# Substitutions in an antibody Fv against Memar_1285

Target, the UPF0145 protein Memar_1285 from Methanoculleus marisnigri (residues unprefixed): MILTTTEEVPGYAVGEVLGVVSGNTVRAKNVGRDITAGLKSLVGGELEEYTAMLADARTEAYNRMANAARDLGADAVVNVRFATSQTMAAAAELLAYGTAVKLVPRK

Starting Fv (heavy chain H: and light chain L:, each numbered sequentially): VH: QVQLVQSGAEVKKPGASVKVSCKASGYTFTSHINHWVRQAPGQGLEWMGRITPVNSTTKYAPRLQDRVTMTRDTSTSTVYMELSSLRSEDTAVYYCAREYSNEGFYWGQGTTVTVSS VL: DVVMTQSPLSLPVTLGQPASISCKSSQSFNPPFVLIDINWFQQRPGQSPRRLIYWKKRRDSGVPDRFSGSGSGTDFTLKISRVEAEDVGVYYCMQQDYLSDTFGQGTRLEIK

Backbone model:
Amino acid sequence: MILTTTEEVPGYAVGEVLGVVSGNTVRAKNVGRDITAGLKSLVGGELEEYTAMLADARTEAYNRMANAARDLGADAVVNVRFATSQTMAAAAELLAYGTAVKLVPRK
Amino acid sequence: QVQLVQSGAEVKKPGASVKVSCKASGYTFTSHINHWVRQAPGQGLEWMGRITPVNSTTKYAPRLQDRVTMTRDTSTSTVYMELSSLRSEDTAVYYCAREYSNEGFYWGQGTTVTVSS
Amino acid sequence: DVVMTQSPLSLPVTLGQPASISCKSSQSFNPPFVLIDINWFQQRPGQSPRRLIYWKKRRDSGVPDRFSGSGSGTDFTLKISRVEAEDVGVYYCMQQDYLSDTFGQGTRLEIK
């Protein structure tokens, strides 16, 4: 699946718009489950574990959006955007969305 | 629970066509991608194509696109694969498979198609 | 036309030892604008295949944690941390992209 933040894909025209697709993930903060590694990751200078968790969440949201586009028979998702939105007490949502399209090669 | 039940074994002569059916239950038929995959005796898996039942969008393997047609019937929750101009090398077990987003990839029991003179 | 090449094609393994199966794509999936869905399937003798791994590294439901997937670019790997007798069978990688889906040729795992 081609995923892009642009309206166009180089070498192609949009042949058909199939609809808006989205994918999300919801992550709870995990502050009490792992006293040694998890607590240091959430509190201290272990930004690498927190960065990896956010990267996994982003990848999962993209994959869900891409699969929704595959269910429509899309070649690409254009105008991909993502948003973080409101937390339930101890949770955050990462949303990916875009426009599922069929592509036609340009001459 | 997801179930894919395929039509029974077939014996065909070279030059004929075969149409294999795959009936689905336990999920919303129109929200899943259906694949067809074949396996010749003693050989590996060969992806034949897929159909998106919501709008009947198809994509076929380039080697087969001139001979394969995939269709659906939403009223019976069934997908079909038709392969024409059969040759002896088309002798294989034909599997349907269902893919639902990122949550499952399920296989039918397989349908043996034998092409012999 | 993407070709997926597996190695080794035959993998005899001692029970309880690790196993590693490689899958290489003929097409580079760089730059990162192209999302590649790499799946791994197991086919036990006389059975339909089942999916083990999707999205390169996610285990499917009911798959033991001794199975893991990894990789990037053109190179992908399925690992079994400790081979059990029930792991005998043929393993396939499959790439899914916007053009087509393609299986590797398979790796036969046997207990020696």
């Amino acid at each position: 699946m081609i995923l892009t933040t642009t309206e166009e894909v180089p070498g192609y025209a949009v042949g058909e718009v199939l609809g808006v697709v989205s994918g999300n993930t919801v992550r709870a903060k995990n502050v009490g489950r792992d006293i040694t590694a998890g607590l240091k990751s959430l509190v201290g200078g272990e930004l690498e574990e927190y960065t990896a968790m956010l990267a996994d969440a982003r990848t999962e949201a993209y994959n869900r959006m891409a699969n929704a586009a595959r269910d429509l028979g899309a070649d690409a998702v254009v105008n991909v955007r993502f948003a973080t939105s409101q937390t339930m007490a101890a949770a955050a949502e990462l949303l990916a969305y875009g426009t599922a399209v069929k592509l036609v090669p340009r001459k | 629970q997801v179930q894919l039940v395929q039509s029974g074994a077939e014996v065909k002569k070279p030059g004929a066509s075969v149409k294999v059916s795959c009936k689905a239950s336990g999920y919303t038929f129109t929200s899943h991608i259906n694949h067809w995959v074949r396996q010749a005796p003693g050989q590996g898996l060969e992806w034949m194509g897929r159909i998106t039942p919501v709008n009947s969008t198809t994509k076929y393997a380039p080697r087969l696109q001139d001979r394969v047609t995939m269709t659906r019937d939403t009223s019976t929750s069934t997908v079909y694969m038709e392969l024409s101009s059969l040759r002896s090398e088309d002798t294989a077990v034909y599997y349907c498979a269902r893919e639902y987003s990122n949550e499952g990839f399920y296989w039918g029991q397989g349908t043996t198609v034998t092409v012999s003179s | 036309d993407v070709v997926m090449t597996q190695s080794p094609l035959s993998l005899p393994v001692t029970l309880g030892q690790p196993a590693s199966i490689s899958c290489k794509s003929s097409q580079s999936f760089n730059p990162p604008f192209v999302l590649i869905d790499i799946n791994w399937f197991q086919q036990r003798p006389g059975q339909s295949p089942r999916r083990l791994i999707y999205w390169k590294k996610r285990r499917d439901s009911g798959v033991p944690d001794r199975f893991s997937g990894s990789g990037s670019g053109t190179d992908f790997t399925l690992k079994i941390s400790r081979v059990e007798a029930e792991d005998v069978g043929v393993y396939y990688c499959m790439q899914q992209d916007y053009l087509s889906d393609t299986f590797g040729q398979g790796t036969r795992l046997e207990i020696k």

All structures, and all gains or losses in binding, are computed rather than measured.

## The heavy chain beside N67, R70 and D71

Trial 1. Could H:E99W + H:S101Q boost binding to the target?

Prediction: No, it likely reduces binding. In the starting design, H:E99 forms a salt bridge with R70, and H:S101 hydrogen-bonds to N67 and D71. The variant cannot be placed reliably, so disruption of these polar contacts by bulkier residues is only an inference.

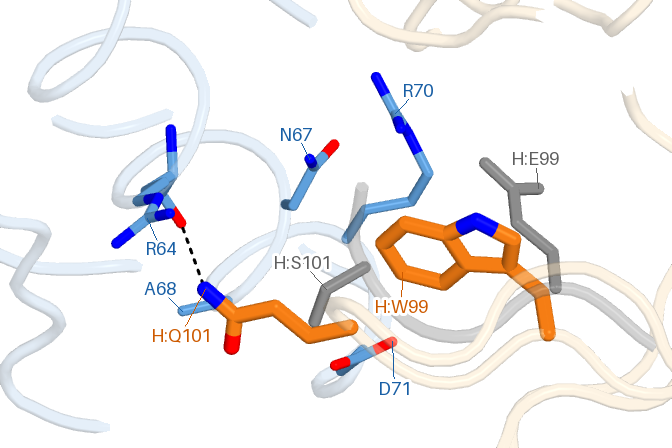
H:E99W + H:S101Q near N67, R70 and D71, with old side chains gray, new ones orange and target residues blue. Dashes in these pictures mark polar contacts in a single prediction; the text counts only contacts that most of the models share.

Trial 2. Could you tell me whether H:S31K improves affinity?

Prediction: No, computed affinity is steady. Serine only grazes D71, whereas lysine lies against it without forming a salt bridge. Small gains around I2 accompany losses at L72 and G73.

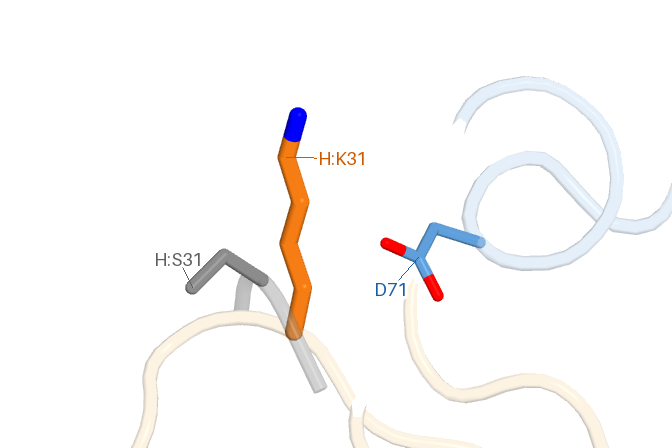
H:S31K beside target D71.

Trial 3. Would H:I33Q hurt the binder's grip?

Prediction: No, binding should hold steady. Isoleucine rests against R70 and D71; glutamine keeps the D71 contact and hydrogen-bonds to the R70 backbone. L:L35 loses its hold on M1 and L3, which may offset the new bond.

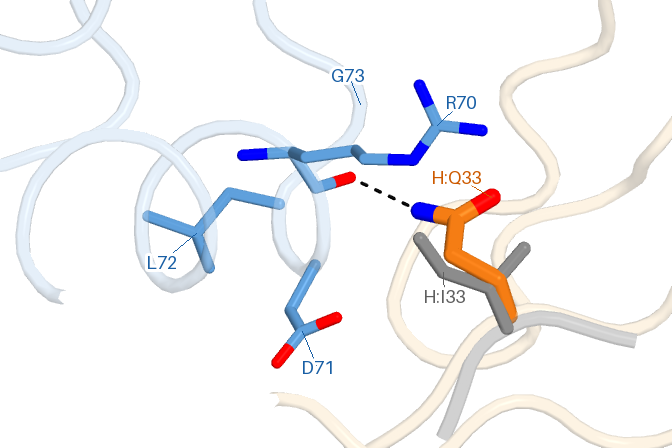
H:I33Q beside target R70, D71, L72 and G73.

## Around R64 and the target's N-terminal strand

Trial 4. Could H:N102E + L:Y98H strengthen binding?

Prediction: Yes, it likely boosts binding greatly. H:N102 hardly reaches R64 and N67, but glutamate lies along R64 and forms a salt bridge with it, despite the nearby negative E60. Histidine at L:98 keeps tyrosine's contacts with I2 and D75. The new charge pair is a plausible explanation, though neither substitution is tested alone. This variant becomes the parent, the design on which further trials build.

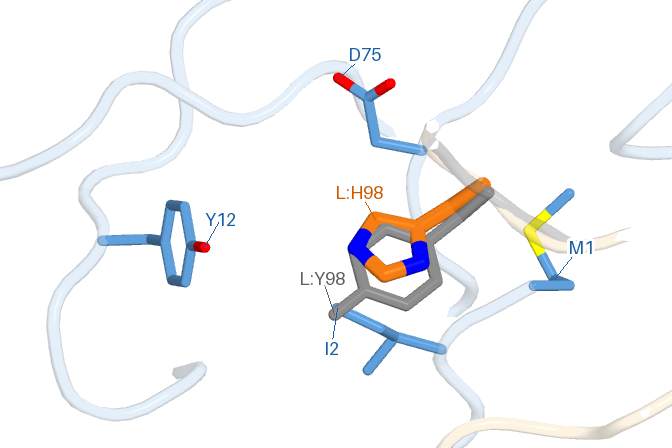
L:Y98H among target M1, I2, Y12 and D75.

Trial 5. Does H:S31T + H:E102D + L:F33Y + L:V34T improve affinity?

Prediction: No, modelled affinity drops. Aspartate keeps the R64 salt bridge but loses glutamate's packing, perhaps because it is shorter. Both threonines remain marginal, and L:Y33 retains the backbone hydrogen bond to target L3. Packing on N67, R70 and K102 also thins elsewhere, so the cause is uncertain.

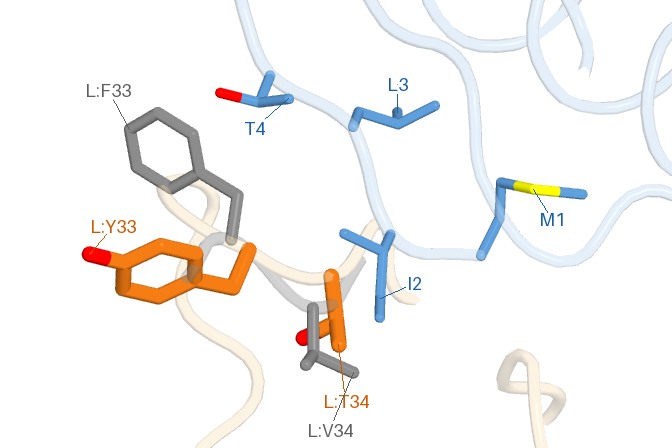
L:F33Y + L:V34T along target M1, I2, L3 and T4.

Trial 6. Would H:H32G + H:T52A + L:F33Y + L:V34T loosen the grip?

Prediction: No, binding should stay much the same. Alanine gives up most of threonine's contact with D71, L72 and G73, while L:Y33 adds packing on I2 and V9. These changes may cancel. H:32 and L:34 only brush the target, before and after.

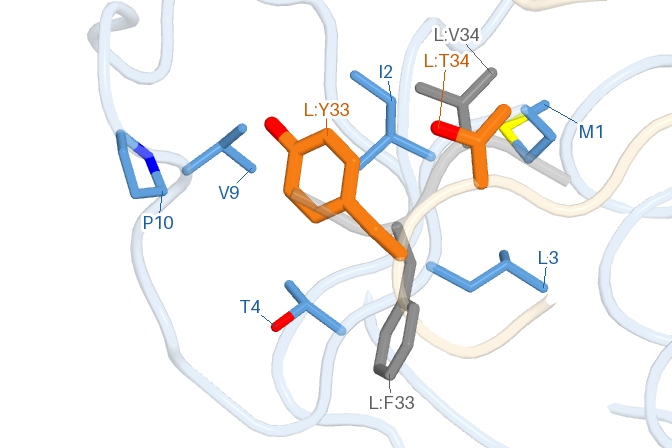
L:F33Y + L:V34T near target M1, I2, L3 and V9.

Trial 7. Could H:I33V + H:E102D + L:D60A + L:H98Y boost binding?

Prediction: No, it likely reduces binding sharply. In the parent, H:I33 meets R70, H:E102 pairs with R64, and L:H98 sits against I2 and D75; L:D60 has no consistent partner. No dependable complex emerges for the variant, so contacts cannot show which substitution matters.

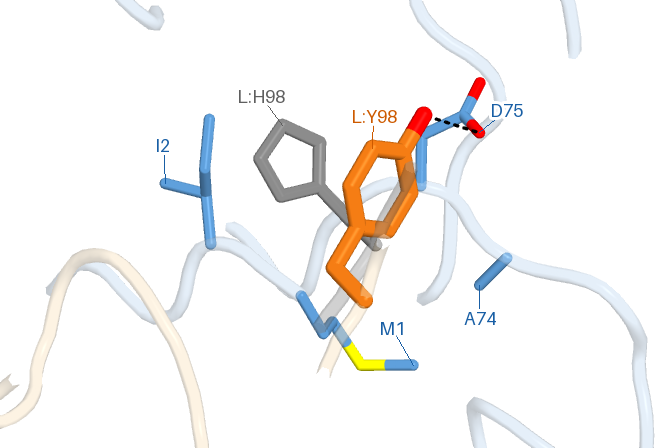
L:H98Y near target M1, I2, A74 and D75.

Trial 8. Can you say whether H:S31K + L:P32E + L:F33Y + L:R58N improves affinity?

Prediction: No, expected affinity is level. Replacing L:R58 removes a salbridge with E60, but also takes a positive charge away from R64, possibly an even trade. L:Y33 adds contact with I2, while H:K31 stays peripheral and L:E32, like the proline, finds no lasting partner.

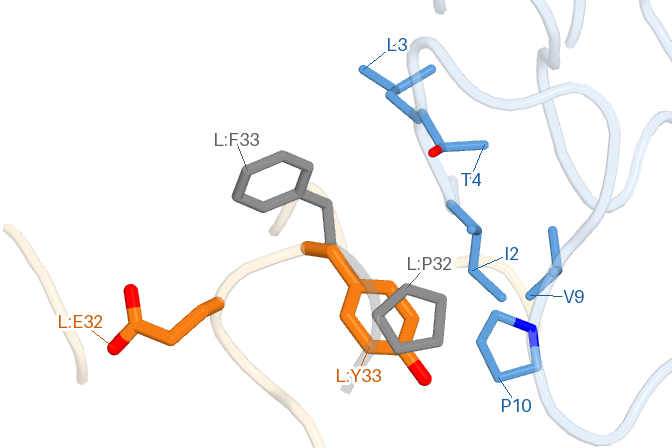
L:P32E + L:F33Y near target I2, L3 and V9.

## R70, the L72–G73 turn and their flanks

Trial 9. Would L:D101Q hurt the binder's grip?

Prediction: Yes, it should weaken binding severely. Aspartate forms a salt bridge with R70, whereas neutral glutamine makes no stable contact. Heavy-chain contacts at L72 and G73 disappear too. Because this substitution comes alone, it suggests that the charge pair anchors the wider interface.

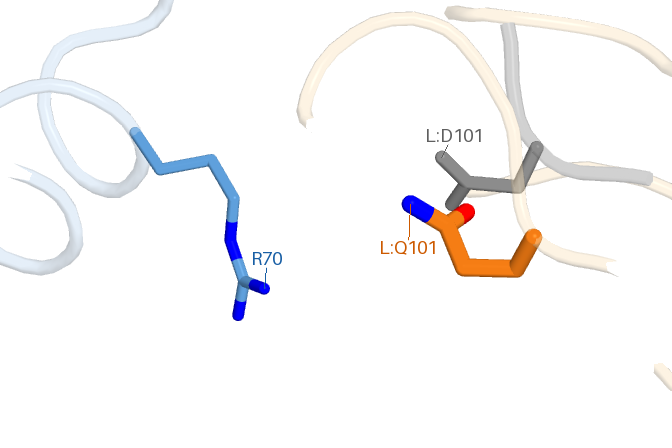
L:D101Q beside target R70.

Trial 10. Could H:N55F + H:E102T tighten binding?

Prediction: No, it likely causes a large loss. Phenylalanine cannot supply asparagine's side-chain hydrogen bond to the L72 backbone, and threonine cannot form a salt bridge with R64. Either loss could matter, but the variant's position on the target is unresolved.

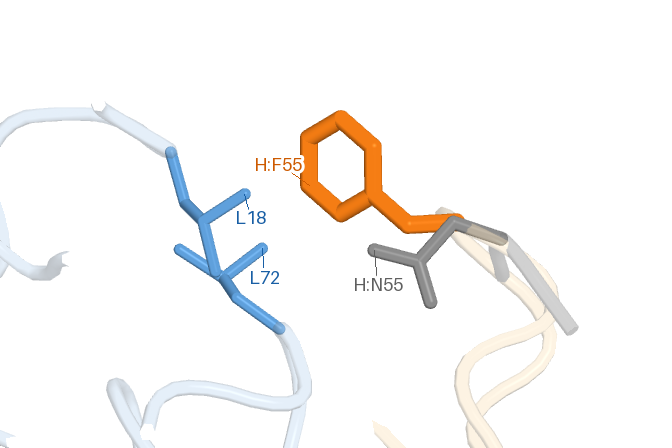
H:N55F near target L18 and L72.

Trial 11. Does H:S31Y + H:R50A + H:T57Y + L:Q96E raise affinity?

Prediction: No, computed affinity falls. The charges look favorable: H:A50 removes a positive neighbor of R70, and L:E96 adds a salt bridge to it. However, H:R50's packing goes too, and H:Y57 exchanges G73 and K102 for contacts with E16 and L18. H:Y31 loses a faint contact with D71, and H:T52 comes away from L72 and G73. Lost packing may outweigh the better charge match.

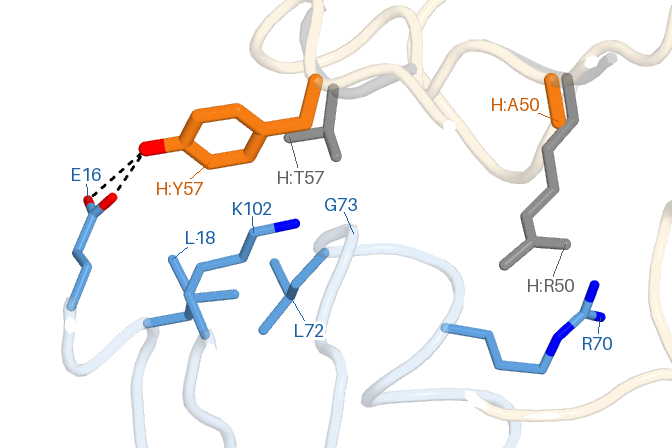
H:R50A + H:T57Y among target E16, L18, R70, G73 and K102.

Trial 12. Would L:L35A + L:Q96Y weaken the hold on the target?

Prediction: No, binding should be preserved. L:A35 loses leucine's backbone bond to M1 and most of its contact with L3, while L:Y96 leans on R70 as glutamine does. New contacts from H:H32 and H:I33 to D71 may compensate.

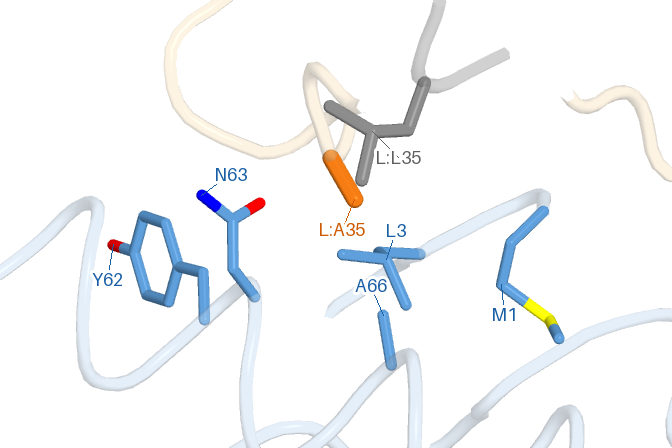
L:L35A near target M1, L3, Y62, N63 and A66.

Trial 13. Could H:T52R + H:E99Q + L:F33M + L:W55N boost binding?

Prediction: No, it likely reduces binding, and the Fv shifts on the target. H:Q99 trades the R70 salt bridge for a hydrogen bond to D71. L:N55 bonds to N67 but lacks tryptophan's broad contact with N63, R64 and N67. H:R52 reaches the backbones of L18 and L72, and L:M33 meets I2, apparently without making up for those losses.

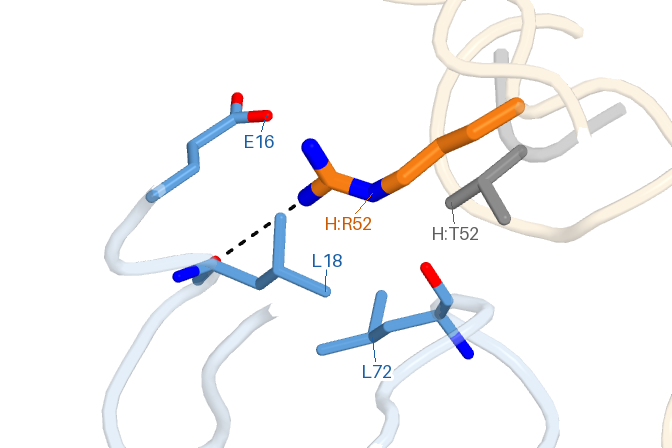
H:T52R near target E16, L18 and L72, with the parent overlaid on the new pose.

## The surfaces around L72, I2 and R70

Trial 14. Could you tell me whether H:V54F + L:F33V improves affinity?

Prediction: No, modelled affinity is steady. Phenylalanine settles against L72, which H:V54 only skims, but some packing on N67 and R70 is lost elsewhere. L:V33 touches I2 and keeps the backbone bond to L3, so that bond does not seem to need an aromatic side chain.

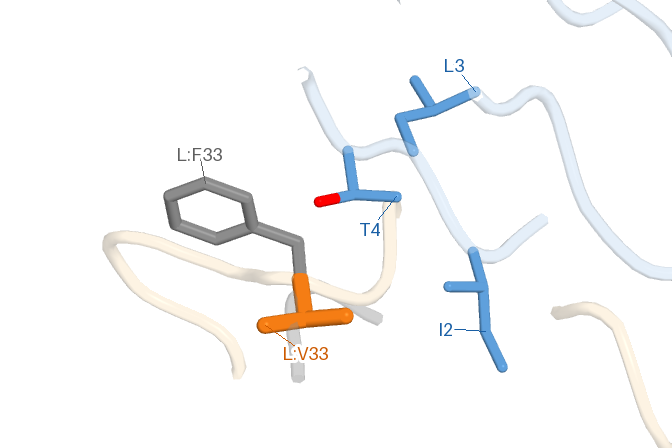
L:F33V beside target I2, L3 and T4.

Trial 15. Would H:T57I hurt the binder's grip?

Prediction: No, it should improve it slightly. Isoleucine gives up threonine's hydrogen bond to K102, but still rests on G73 and K102 and now reaches L18. The added hydrophobic contact probably repays the loss of the polar one. This variant becomes the parent.

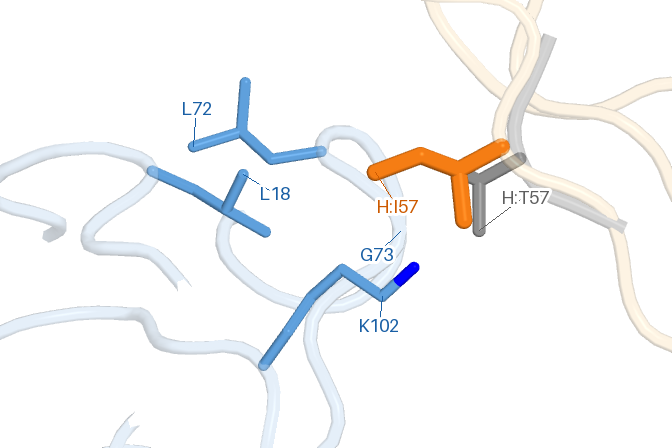
H:T57I among target L18, L72, G73 and K102.

Trial 16. Could H:H32G + H:T52A + L:F33Y + L:Q96L strengthen binding?

Prediction: Yes, it likely gives a small boost. Glycine loses histidine's hydrogen bond to D71, and alanine largely withdraws from D71, L72 and G73. Meanwhile L:Y33 gains I2, L:L96 stays against R70, and H:V54 and H:E99 add packing on L72 and R70, respectively. Three of these substitutions appear in the neutral trial 6, but both the parent and the fourth substitution differ, so leucine cannot take sole credit. All four carry into the new parent.

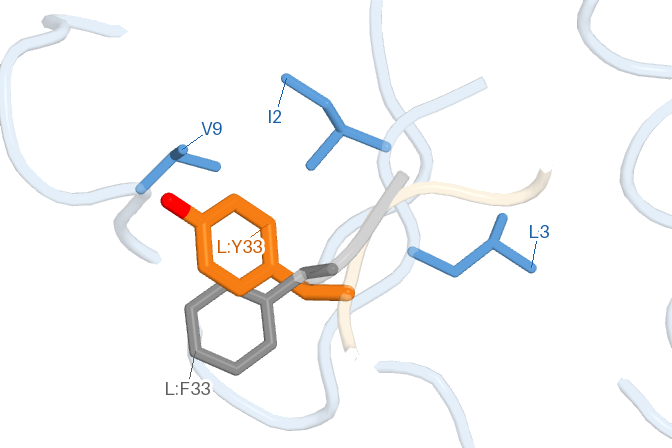
L:F33Y beside target I2, L3 and V9.

Trial 17. Does H:N55Y + H:E99W improve affinity?

Prediction: No, expected affinity drops. Tyrosine lies against L72 without asparagine's hydrogen bond to its backbone. Tryptophan covers N67 and R70 but forfeits the salt bridge, and L:Y33 loses its backbone bond to L3. Aromatic bulk appears a poor replacement for these polar interactions.

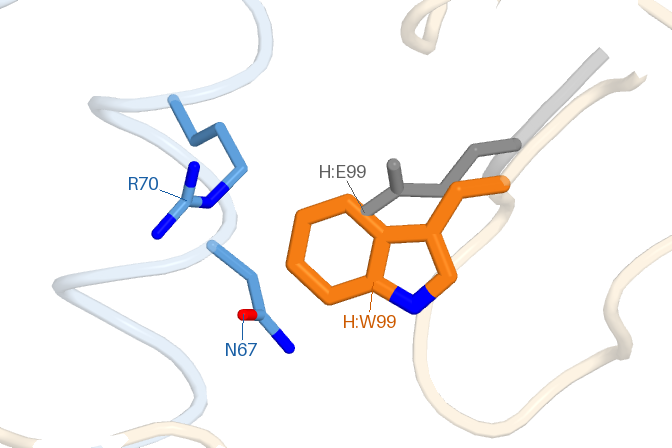
H:E99W beside target N67 and R70.

## The whole interface

The best design comes from trial 16 and carries H:H32G + H:T52A + H:T57I + H:N102E + L:F33Y + L:Q96L + L:Y98H. It is predicted to bind far better than the start, with a confidently modelled interface.

Its sequence: VH: QVQLVQSGAEVKKPGASVKVSCKASGYTFTSGINHWVRQAPGQGLEWMGRIAPVNSITKYAPRLQDRVTMTRDTSTSTVYMELSSLRSEDTAVYYCAREYSEEGFYWGQGTTVTVSS VL: DVVMTQSPLSLPVTLGQPASISCKSSQSFNPPYVLIDINWFQQRPGQSPRRLIYWKKRRDSGVPDRFSGSGSGTDFTLKISRVEAEDVGVYYCMQLDHLSDTFGQGTRLEIK

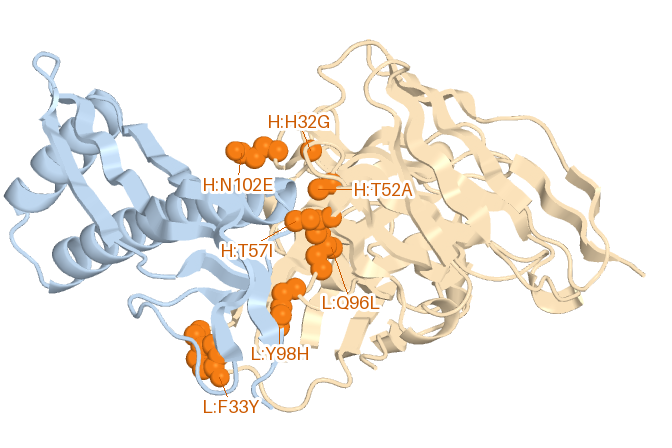
The final complex, with the target pale blue, the binder pale orange and side chains that differ from the start as orange spheres.

The predictions favor acidic side chains facing the target's helical arginines: H:E99 and L:D101 at R70, and H:E102 at R64. The evidence is cleanest for L:D101, the only one changed alone, but every variant that replaces either glutamate also fares worse, even with aspartate at H:102.

Around these charges, they favor hydrophobic isoleucine at H:57 reaching L18, and keeping asparagine at H:55 for the L72 backbone and tryptophan at L:55 across the helix, though those two are changed only in combinations. L:H98 covers I2 and D75. L:33 holds the N-terminal strand through its backbone and accepts phenylalanine, tyrosine or valine, while glutamine, tyrosine and leucine at L:96 all fit against R70.

They disfavor neutralizing the acidic anchors or exchanging specific polar contacts for large aromatic rings, and an extra salt bridge need not help when nearby packing is lost.